# Substitutions in a nanobody against ribonuclease VapC

The target is bacterial ribonuclease VapC: MRRIAIDTNIYISFKLNDQNVVEALRDCDLIGVDITVIAELFSGFSLGAKEKKNRQELEAFLNTPRVEVLLHDLETADYYALIVKKLKAKGRPIPTNDIWIAANAMKHGLALYSFDNHFEEIEGLLLLSTIRNDA

The starting nanobody, numbered sequentially rather than by an antibody scheme: EVQLVESGGGLVQPGGSLTLSCAASGFTFLPYVMAWYRQAPGKKRELVAGINFYGWTEYADSVKGRFTISRDNAKNSVYLQMNSLRAEDTAVYYCAALRRYGRGRPRRDYWGQGTLVTVSS

Folding the sequences together gives this model.
Amino acid sequence: MRRIAIDTNIYISFKLNDQNVVEALRDCDLIGVDITVIAELFSGFSLGAKEKKNRQELEAFLNTPRVEVLLHDLETADYYALIVKKLKAKGRPIPTNDIWIAANAMKHGLALYSFDNHFEEIEGLLLLSTIRNDA
Amino acid sequence: EVQLVESGGGLVQPGGSLTLSCAASGFTFLPYVMAWYRQAPGKKRELVAGINFYGWTEYADSVKGRFTISRDNAKNSVYLQMNSLRAEDTAVYYCAALRRYGRGRPRRDYWGQGTLVTVSS
């Protein structure tokens, strides 16, 4: 039974009816959506022509019992600091929002579902980098 | 005015089938998880099936494989196809609209009046 977190692009792909994404998400026991992902989505919606509709569709997704909004706390901040320390040691910069998403996925023990190769640089993060029938 | 109006209940023999319908009006349908609950005499109300906007479903173990929930977002309607009915399925069935998240407004669950399903041998 899969327990995952998703990033912004996975949600967008789901909205665009990418069948591999749709099937992968339908089969999960838990889908965590970091508050940073929600902030990115709200920002993108506010710049487009269909903000109300896009917000309602996100609400429909978040109201699903298997979907949980993941908030940040002090433990999330601890994971964030560890990720930053290791990335600096490797000289591998990653966008700040991606570090928050990864930190909170690690704190919650979730595998991150993302198409973004940046997450491969984060030691200790479990990844679902493409649609497969395994983790 | 919010309304959830159930229909399709009635008397059926064991092994038979019924389709329940729920027509929703007076609220924004899209973000709600729609669900069927049931309450048999002397028992507490229990979840039977739920479905979100995207067609993701959940079922009580007792009805898996026999009942199918579906949702028509264009008609603001939800349906419960009940097959292979048993005496234990006898209950009042309620349509419900459930919501956990919604910025800037009261969180409200809405309930229908119920429709009676009787499965008698």

All structures and binding effects here are computed predictions, not measurements.

## V to A at position 33

In the nanobody's CDR1, V33 rests against target N63. The modelled interface deteriorates with alanine, and no reliable binding arrangement emerges. The shorter side chain probably withdraws support from N63.

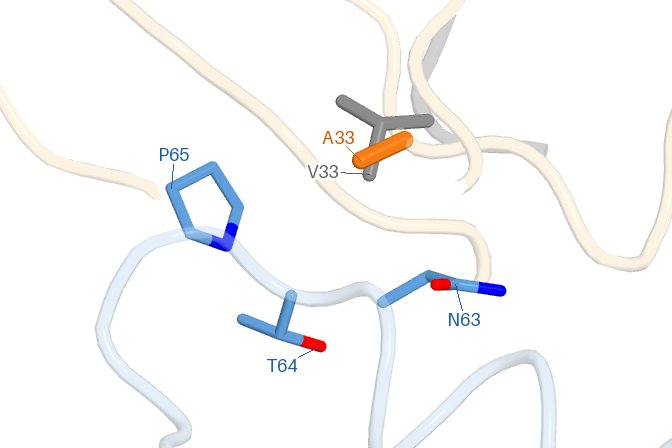
V to A at position 33, with the old side chain gray, the new one orange, and target N63, T64 and P65 blue. Throughout, dashed lines are the polar contacts of just the one model drawn; some don't hold up in repeat predictions, and the text doesn't count them.

## Y to L at position 101

Y101 in CDR3 lies against target L62, N63 and V69, and its backbone hydrogen-bonds to N63. Leucine is predicted to weaken binding. Its contacts are uncertain, but it may be unable to cover this patch as a broad ring does.

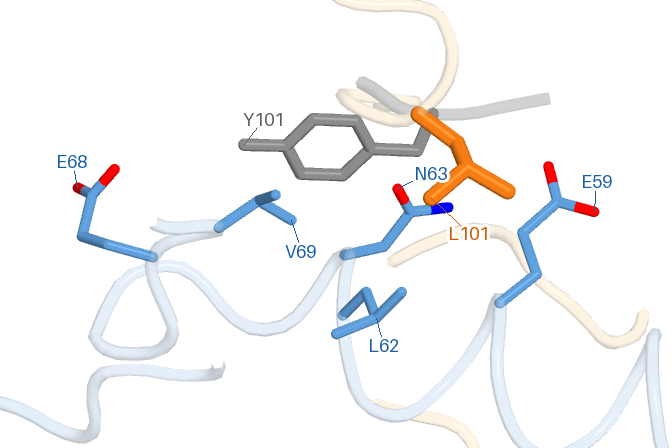
Y to L at position 101, beside target L62, N63 and V69.

## L to W at position 30, P to A at position 31, N to I at position 52

Nanobody L30 touches target Q56 and E57, while its neighbour P31 meets target E59 and makes a backbone hydrogen bond to N63. In CDR2, N52 hydrogen-bonds to target T64.

Predicted affinity is lower for this candidate, which cannot be placed reliably. Added bulk, a looser loop or the loss of a polar group could each contribute.

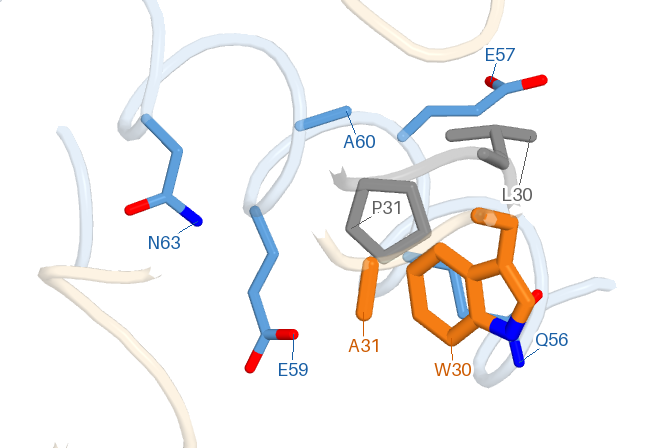
L to W at position 30 and P to A at position 31, near target Q56, E57, E59 and N63.

## P to A at position 31

This candidate changes only the CDR1 proline that contacts target E59 and N63. The substitution is predicted to be damaging by itself, and the complex is poorly defined. Proline restricts backbone motion, so it may hold the loop in position for the bond to N63.

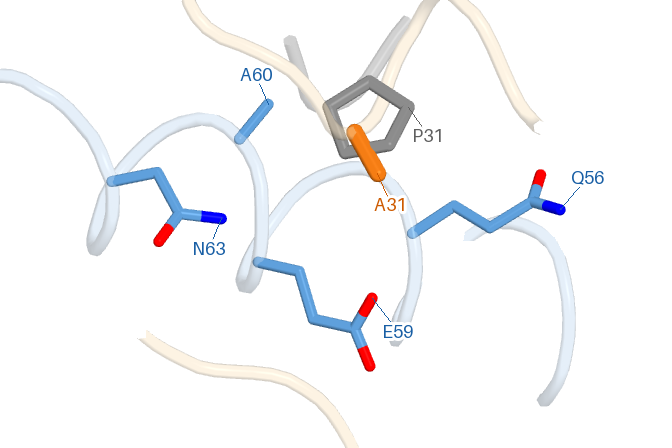
P to A at position 31, with target E59, A60 and N63.

## R to N at position 100

R100 in CDR3 hydrogen-bonds to the target backbone at L62, T64 and V67 and forms a salt bridge with E68. Its own backbone bonds to target N63.

Asparagine is expected to reduce affinity. The new geometry is unresolved, but a short, neutral amide probably cannot replace arginine's reach and charge.

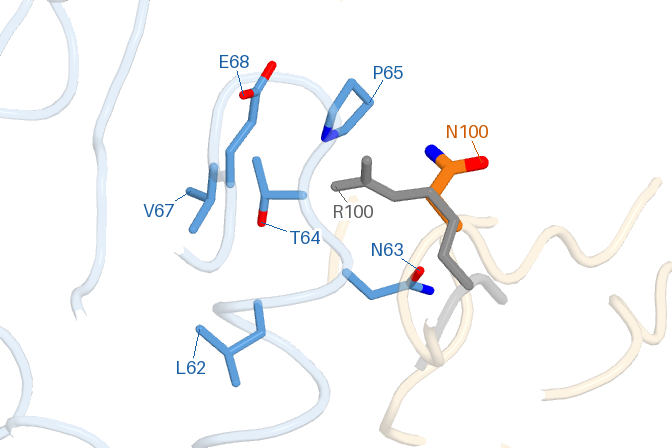
R to N at position 100, with target L62, T64, V67 and E68.

## Y to L at position 54

Y54 in CDR2 sits against target F14, A60 and F61 and hydrogen-bonds to the backbone of E57. With leucine, the modelled interface deteriorates and contacts cannot be assigned reliably. Hydrophobicity alone seems insufficient here, perhaps because leucine lacks the reach or flat shape to meet the target's rings.

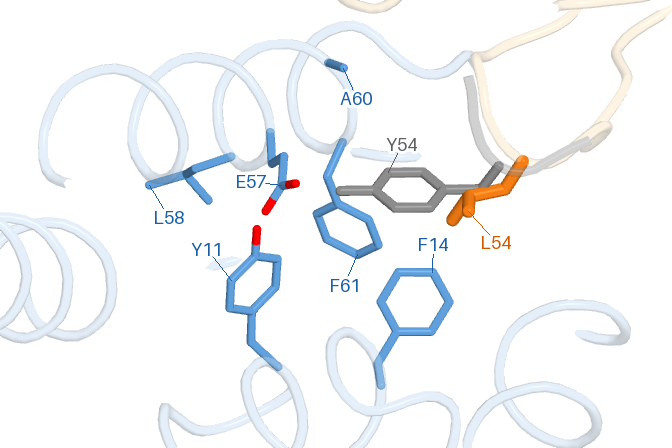
Y to L at position 54, among target F14, E57, A60 and F61.

## R to H at position 100

Histidine replaces the CDR3 arginine that engages target E68 and the nearby backbone. Predicted affinity is lower, and the nanobody's placement is doubtful. Histidine is shorter and usually uncharged, so it likely shares asparagine's limitations.

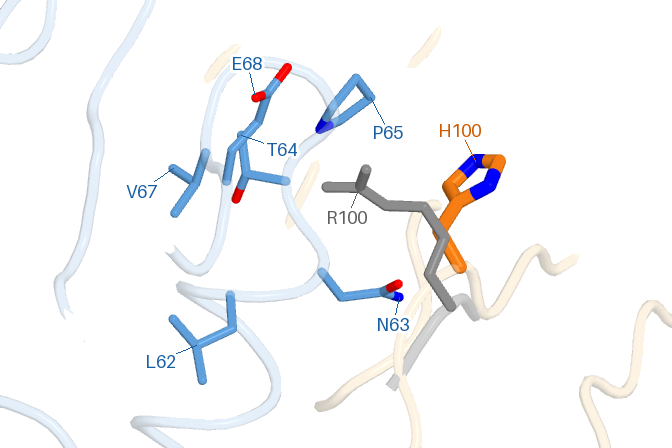
R to H at position 100, near target L62, T64, V67 and E68.

## Y to R at position 54

Arginine takes the place of the CDR2 ring lying against target F14, A60 and F61. The substitution is predicted to be tolerated, with no clear gain, so the starting design remains the parent sequence.

Nanobody R54 retains only the F14 contact but adds a hydrogen bond to target N17. Nanobody P31, V33 and N52 gain packing against target A60, P65 and T64, respectively, while nanobody L30 loses target Q56. These gains and losses may roughly cancel.

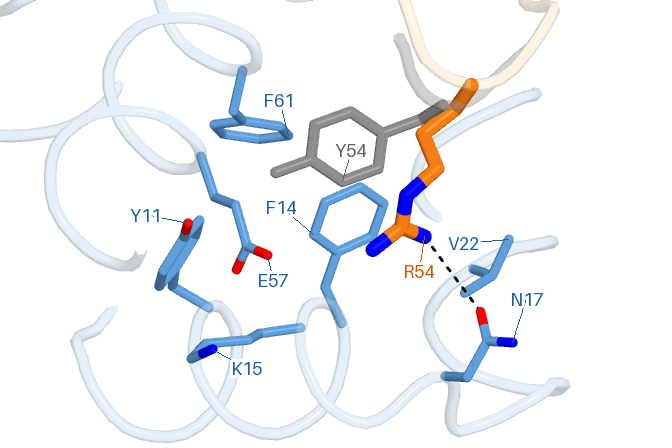
Y to R at position 54, with target F14, N17, E57 and F61.

## F to M at position 53

F53 in CDR2 covers target A60. Methionine is predicted to weaken binding and yields no dependable model of the complex. A flexible chain may cover this small residue less effectively than a rigid ring.

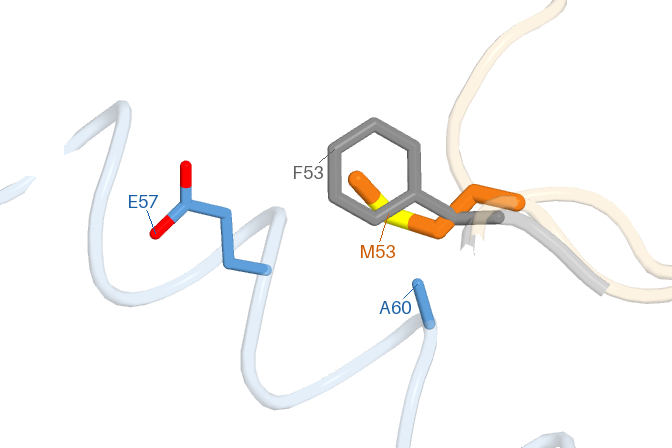
F to M at position 53, beside target E57 and A60.

## R to K at position 100

Lysine replaces the CDR3 arginine that bonds to target L62, N63, T64, V67 and E68. The modelled interface improves, and this candidate becomes the parent sequence.

Nanobody K100 keeps the E68 salt bridge and the backbone bond to N63, against which it now also packs. Its hydrogen bonds to the target backbone involve T64, P65 and V67, and nanobody Y101 gains one to the backbone of target V69. A compact positive tip on a long chain appears to suit this cluster of carbonyls.

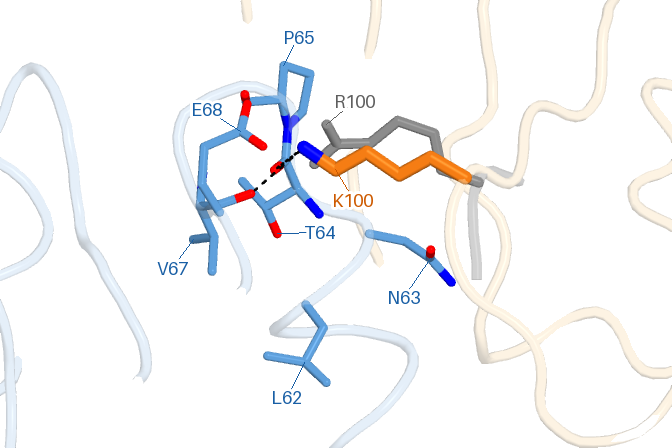
R to K at position 100, with target N63, T64, P65, V67 and E68.

## Y to G at position 54, E to I at position 58, R to H at position 99

Nanobody Y54 occupies the patch around target F14 and F61, nanobody E58 touches target P65, and R99 in CDR3 forms a salt bridge with target E59.

Together, the substitutions are expected to reduce affinity greatly, and no trustworthy arrangement is found. Removing the side chain at position 54 is a plausible cause, but its effect cannot be separated from the others.

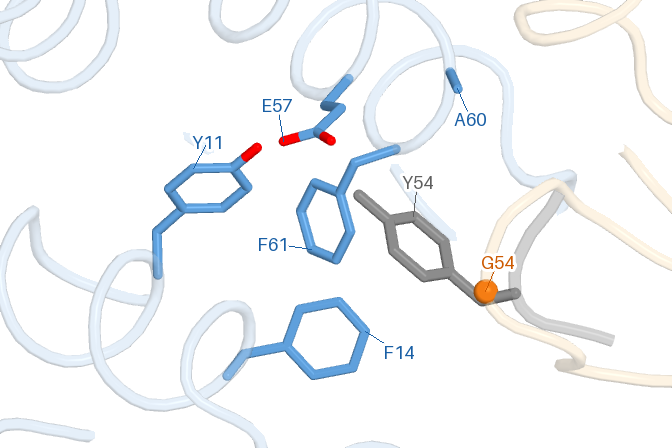
Y to G at position 54, near target F14, E57, A60 and F61.

## F to W at position 53

Tryptophan enlarges the CDR2 ring that rests on target A60. Predicted affinity is much lower, with the new contacts left uncertain. The larger ring may crowd the site; together with the methionine result, this suggests a preference for phenylalanine's size and shape.

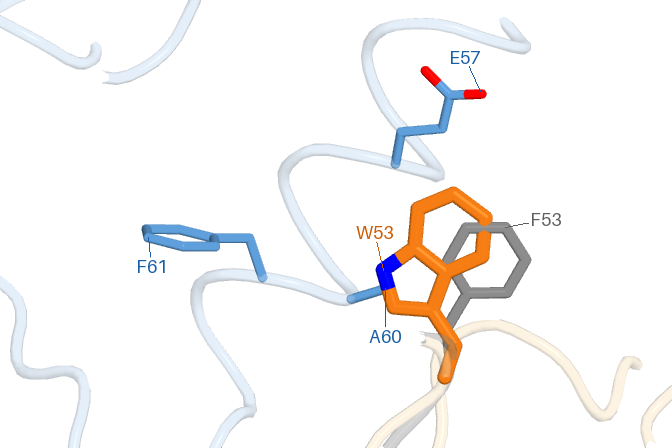
F to W at position 53, beside target E57, A60 and F61.

## Y to F at position 54

This substitution removes the hydroxyl from nanobody Y54, which bonds to the backbone of target E57 and lies against F14, A60 and F61. It is predicted to be highly advantageous and joins K100 in the parent sequence.

Nanobody F54 packs against all of these residues, and neighbouring F53 also gains contact with target E57. The hydroxyl may have cost more to bury than its hydrogen bond repaid, whereas a plain ring can settle into the largely nonpolar patch.

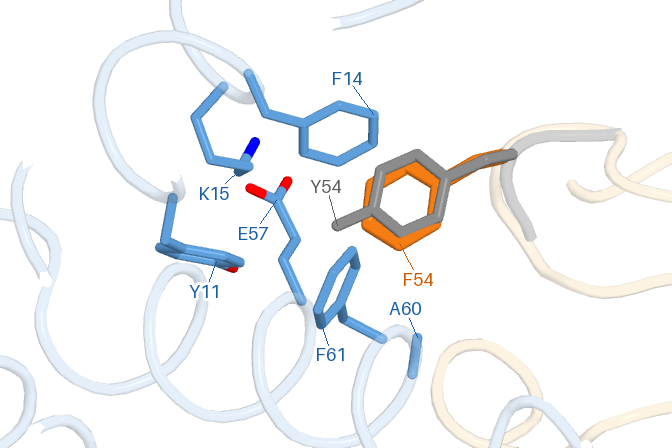
Y to F at position 54, among target F14, E57, A60 and F61.

## F to Y at position 54, E to V at position 58, Y to F at position 101

In CDR2, F54 meets the target's aromatic patch and E58 touches target P65. Nanobody Y101 packs against target L62 and V69 and hydrogen-bonds to N63, E68 and the backbone of V69.

The modelled interface deteriorates sharply and loses its defined geometry. Reversing the favorable change at position 54 probably contributes, although the other substitutions may carry costs of their own.

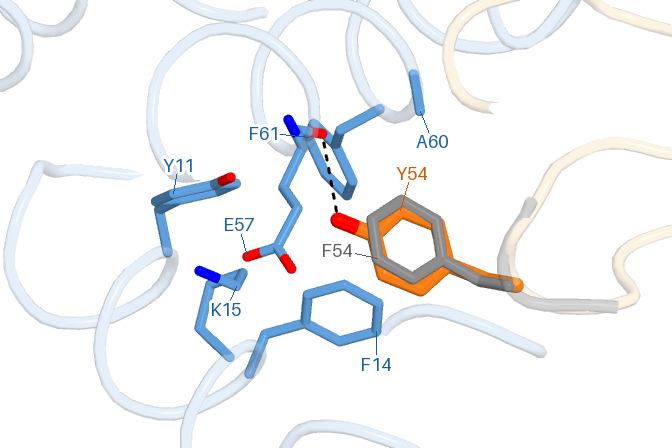
F to Y at position 54, with target F14, E57, A60 and F61.

## R to Q at position 99

R99 in CDR3 pairs with the negative charge of target E59. With glutamine, predicted affinity is essentially unchanged, and the parent sequence keeps arginine. Nanobody Q99 hydrogen-bonds to E59, suggesting that a neutral polar contact serves about as well as the salt bridge.

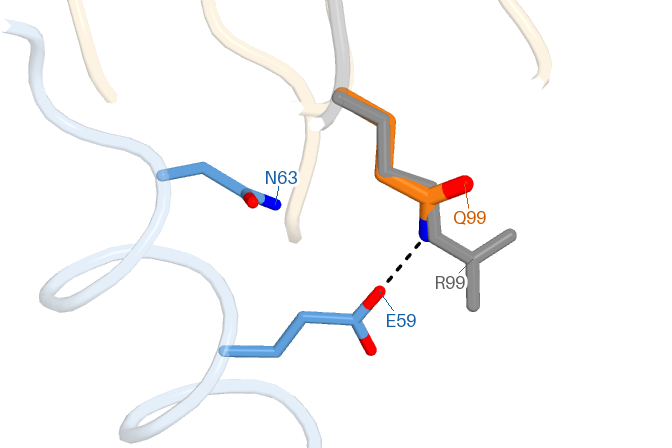
R to Q at position 99, near target E59 and N63.

## V to Y at position 33, R to Q at position 99, R to L at position 103

Nanobody V33 touches target N63. In CDR3, R99 pairs with target E59, and R103 has no consistent partner on the target. The combination is predicted to strengthen binding, and all three substitutions enter the parent sequence.

Nanobody Y33 now rests on target P65, and nanobody L103 lies against target E59 and L62. E59 also accepts a hydrogen bond from nanobody Q99 and gains a salt bridge with nanobody R105. Since glutamine alone makes little difference, the new packing may explain the gain, but neither Y33 nor L103 is tested separately.

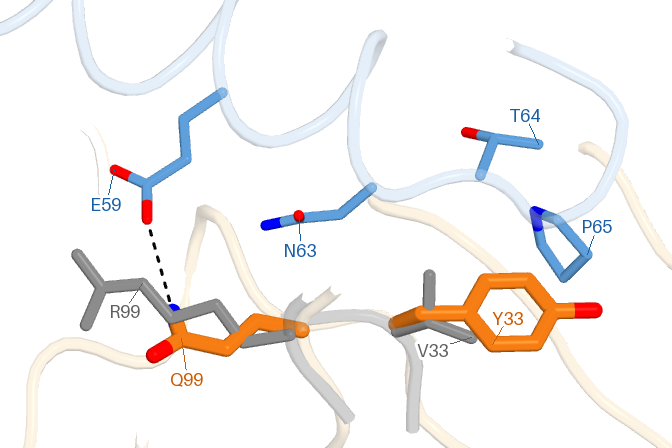
V to Y at position 33 and R to Q at position 99, with target E59, N63 and P65.

## L to F at position 30, F to M at position 54, L to K at position 103

Nanobody L30 touches target Q56 and E57. In CDR2, F54 contacts target F14, K15, E57, A60 and F61, and in CDR3, L103 meets target E59 and L62. This candidate is predicted to be severely damaging and is not carried forward.

Nanobody M54 retains only target F14, while nanobody K103 merely grazes target E59, which loses its salt bridge to nanobody R105. Nanobody F30 meets target E57 and A60, and nanobody F53 trades target E57 for F14. Nanobody P31 and N52 gain packing against target A60 and T64, respectively. The losses around positions 54 and 103 likely outweigh these gains, though no single substitution can be blamed.

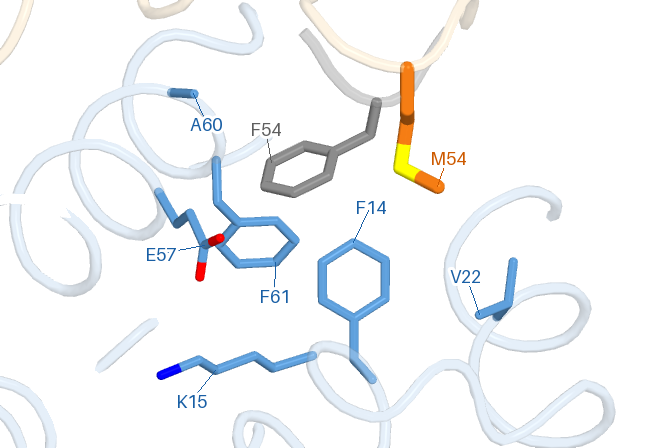
F to M at position 54, among target F14, K15, E57, A60 and F61.

## What VapC wants from a binder

The best candidate overall carries Y33, F54, Q99, K100 and L103. Its interface is modelled with confidence, and its predicted affinity is much higher than that of the starting nanobody.

Its sequence is: EVQLVESGGGLVQPGGSLTLSCAASGFTFLPYYMAWYRQAPGKKRELVAGINFFGWTEYADSVKGRFTISRDNAKNSVYLQMNSLRAEDTAVYYCAALQKYGLGRPRRDYWGQGTLVTVSS

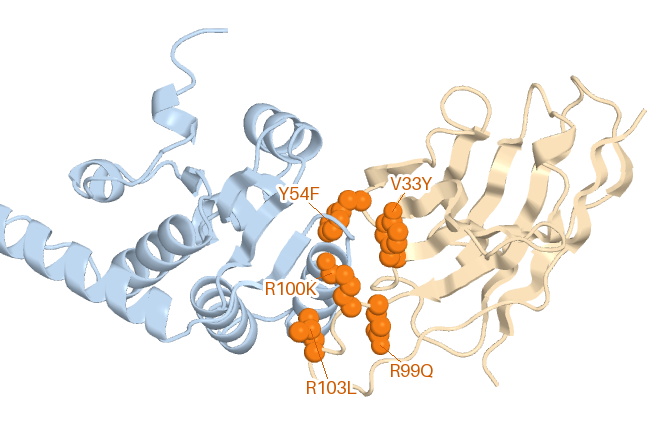
The final complex, with the target pale blue, the nanobody pale orange and side chains that differ from the start as orange spheres.

The predictions favor phenylalanine at nanobody position 54, against the patch around target F14 and F61, and lysine at position 100, reaching the target backbone at T64, P65 and V67. Single substitutions support both choices. The salt bridge to target E68 is absent from the final model, so the backbone bonds appear to be lysine's more consistent role.

Around these anchors, the models favor keeping the nanobody's rigid P31 and aromatic F53 and Y101. Nanobody W56 lies against target F14, L25, I31, F61, T64 and R66, although no substitution tests its importance. A tyrosine over target P65, a glutamine bonding to E59 and a leucine beside L62 are favored as a group at nanobody positions 33, 99 and 103.

In the nanobody, the predictions argue against alanine at position 31 or 33, methionine or tryptophan at 53, leucine at 54 or 101, and shorter, mostly neutral side chains at 100.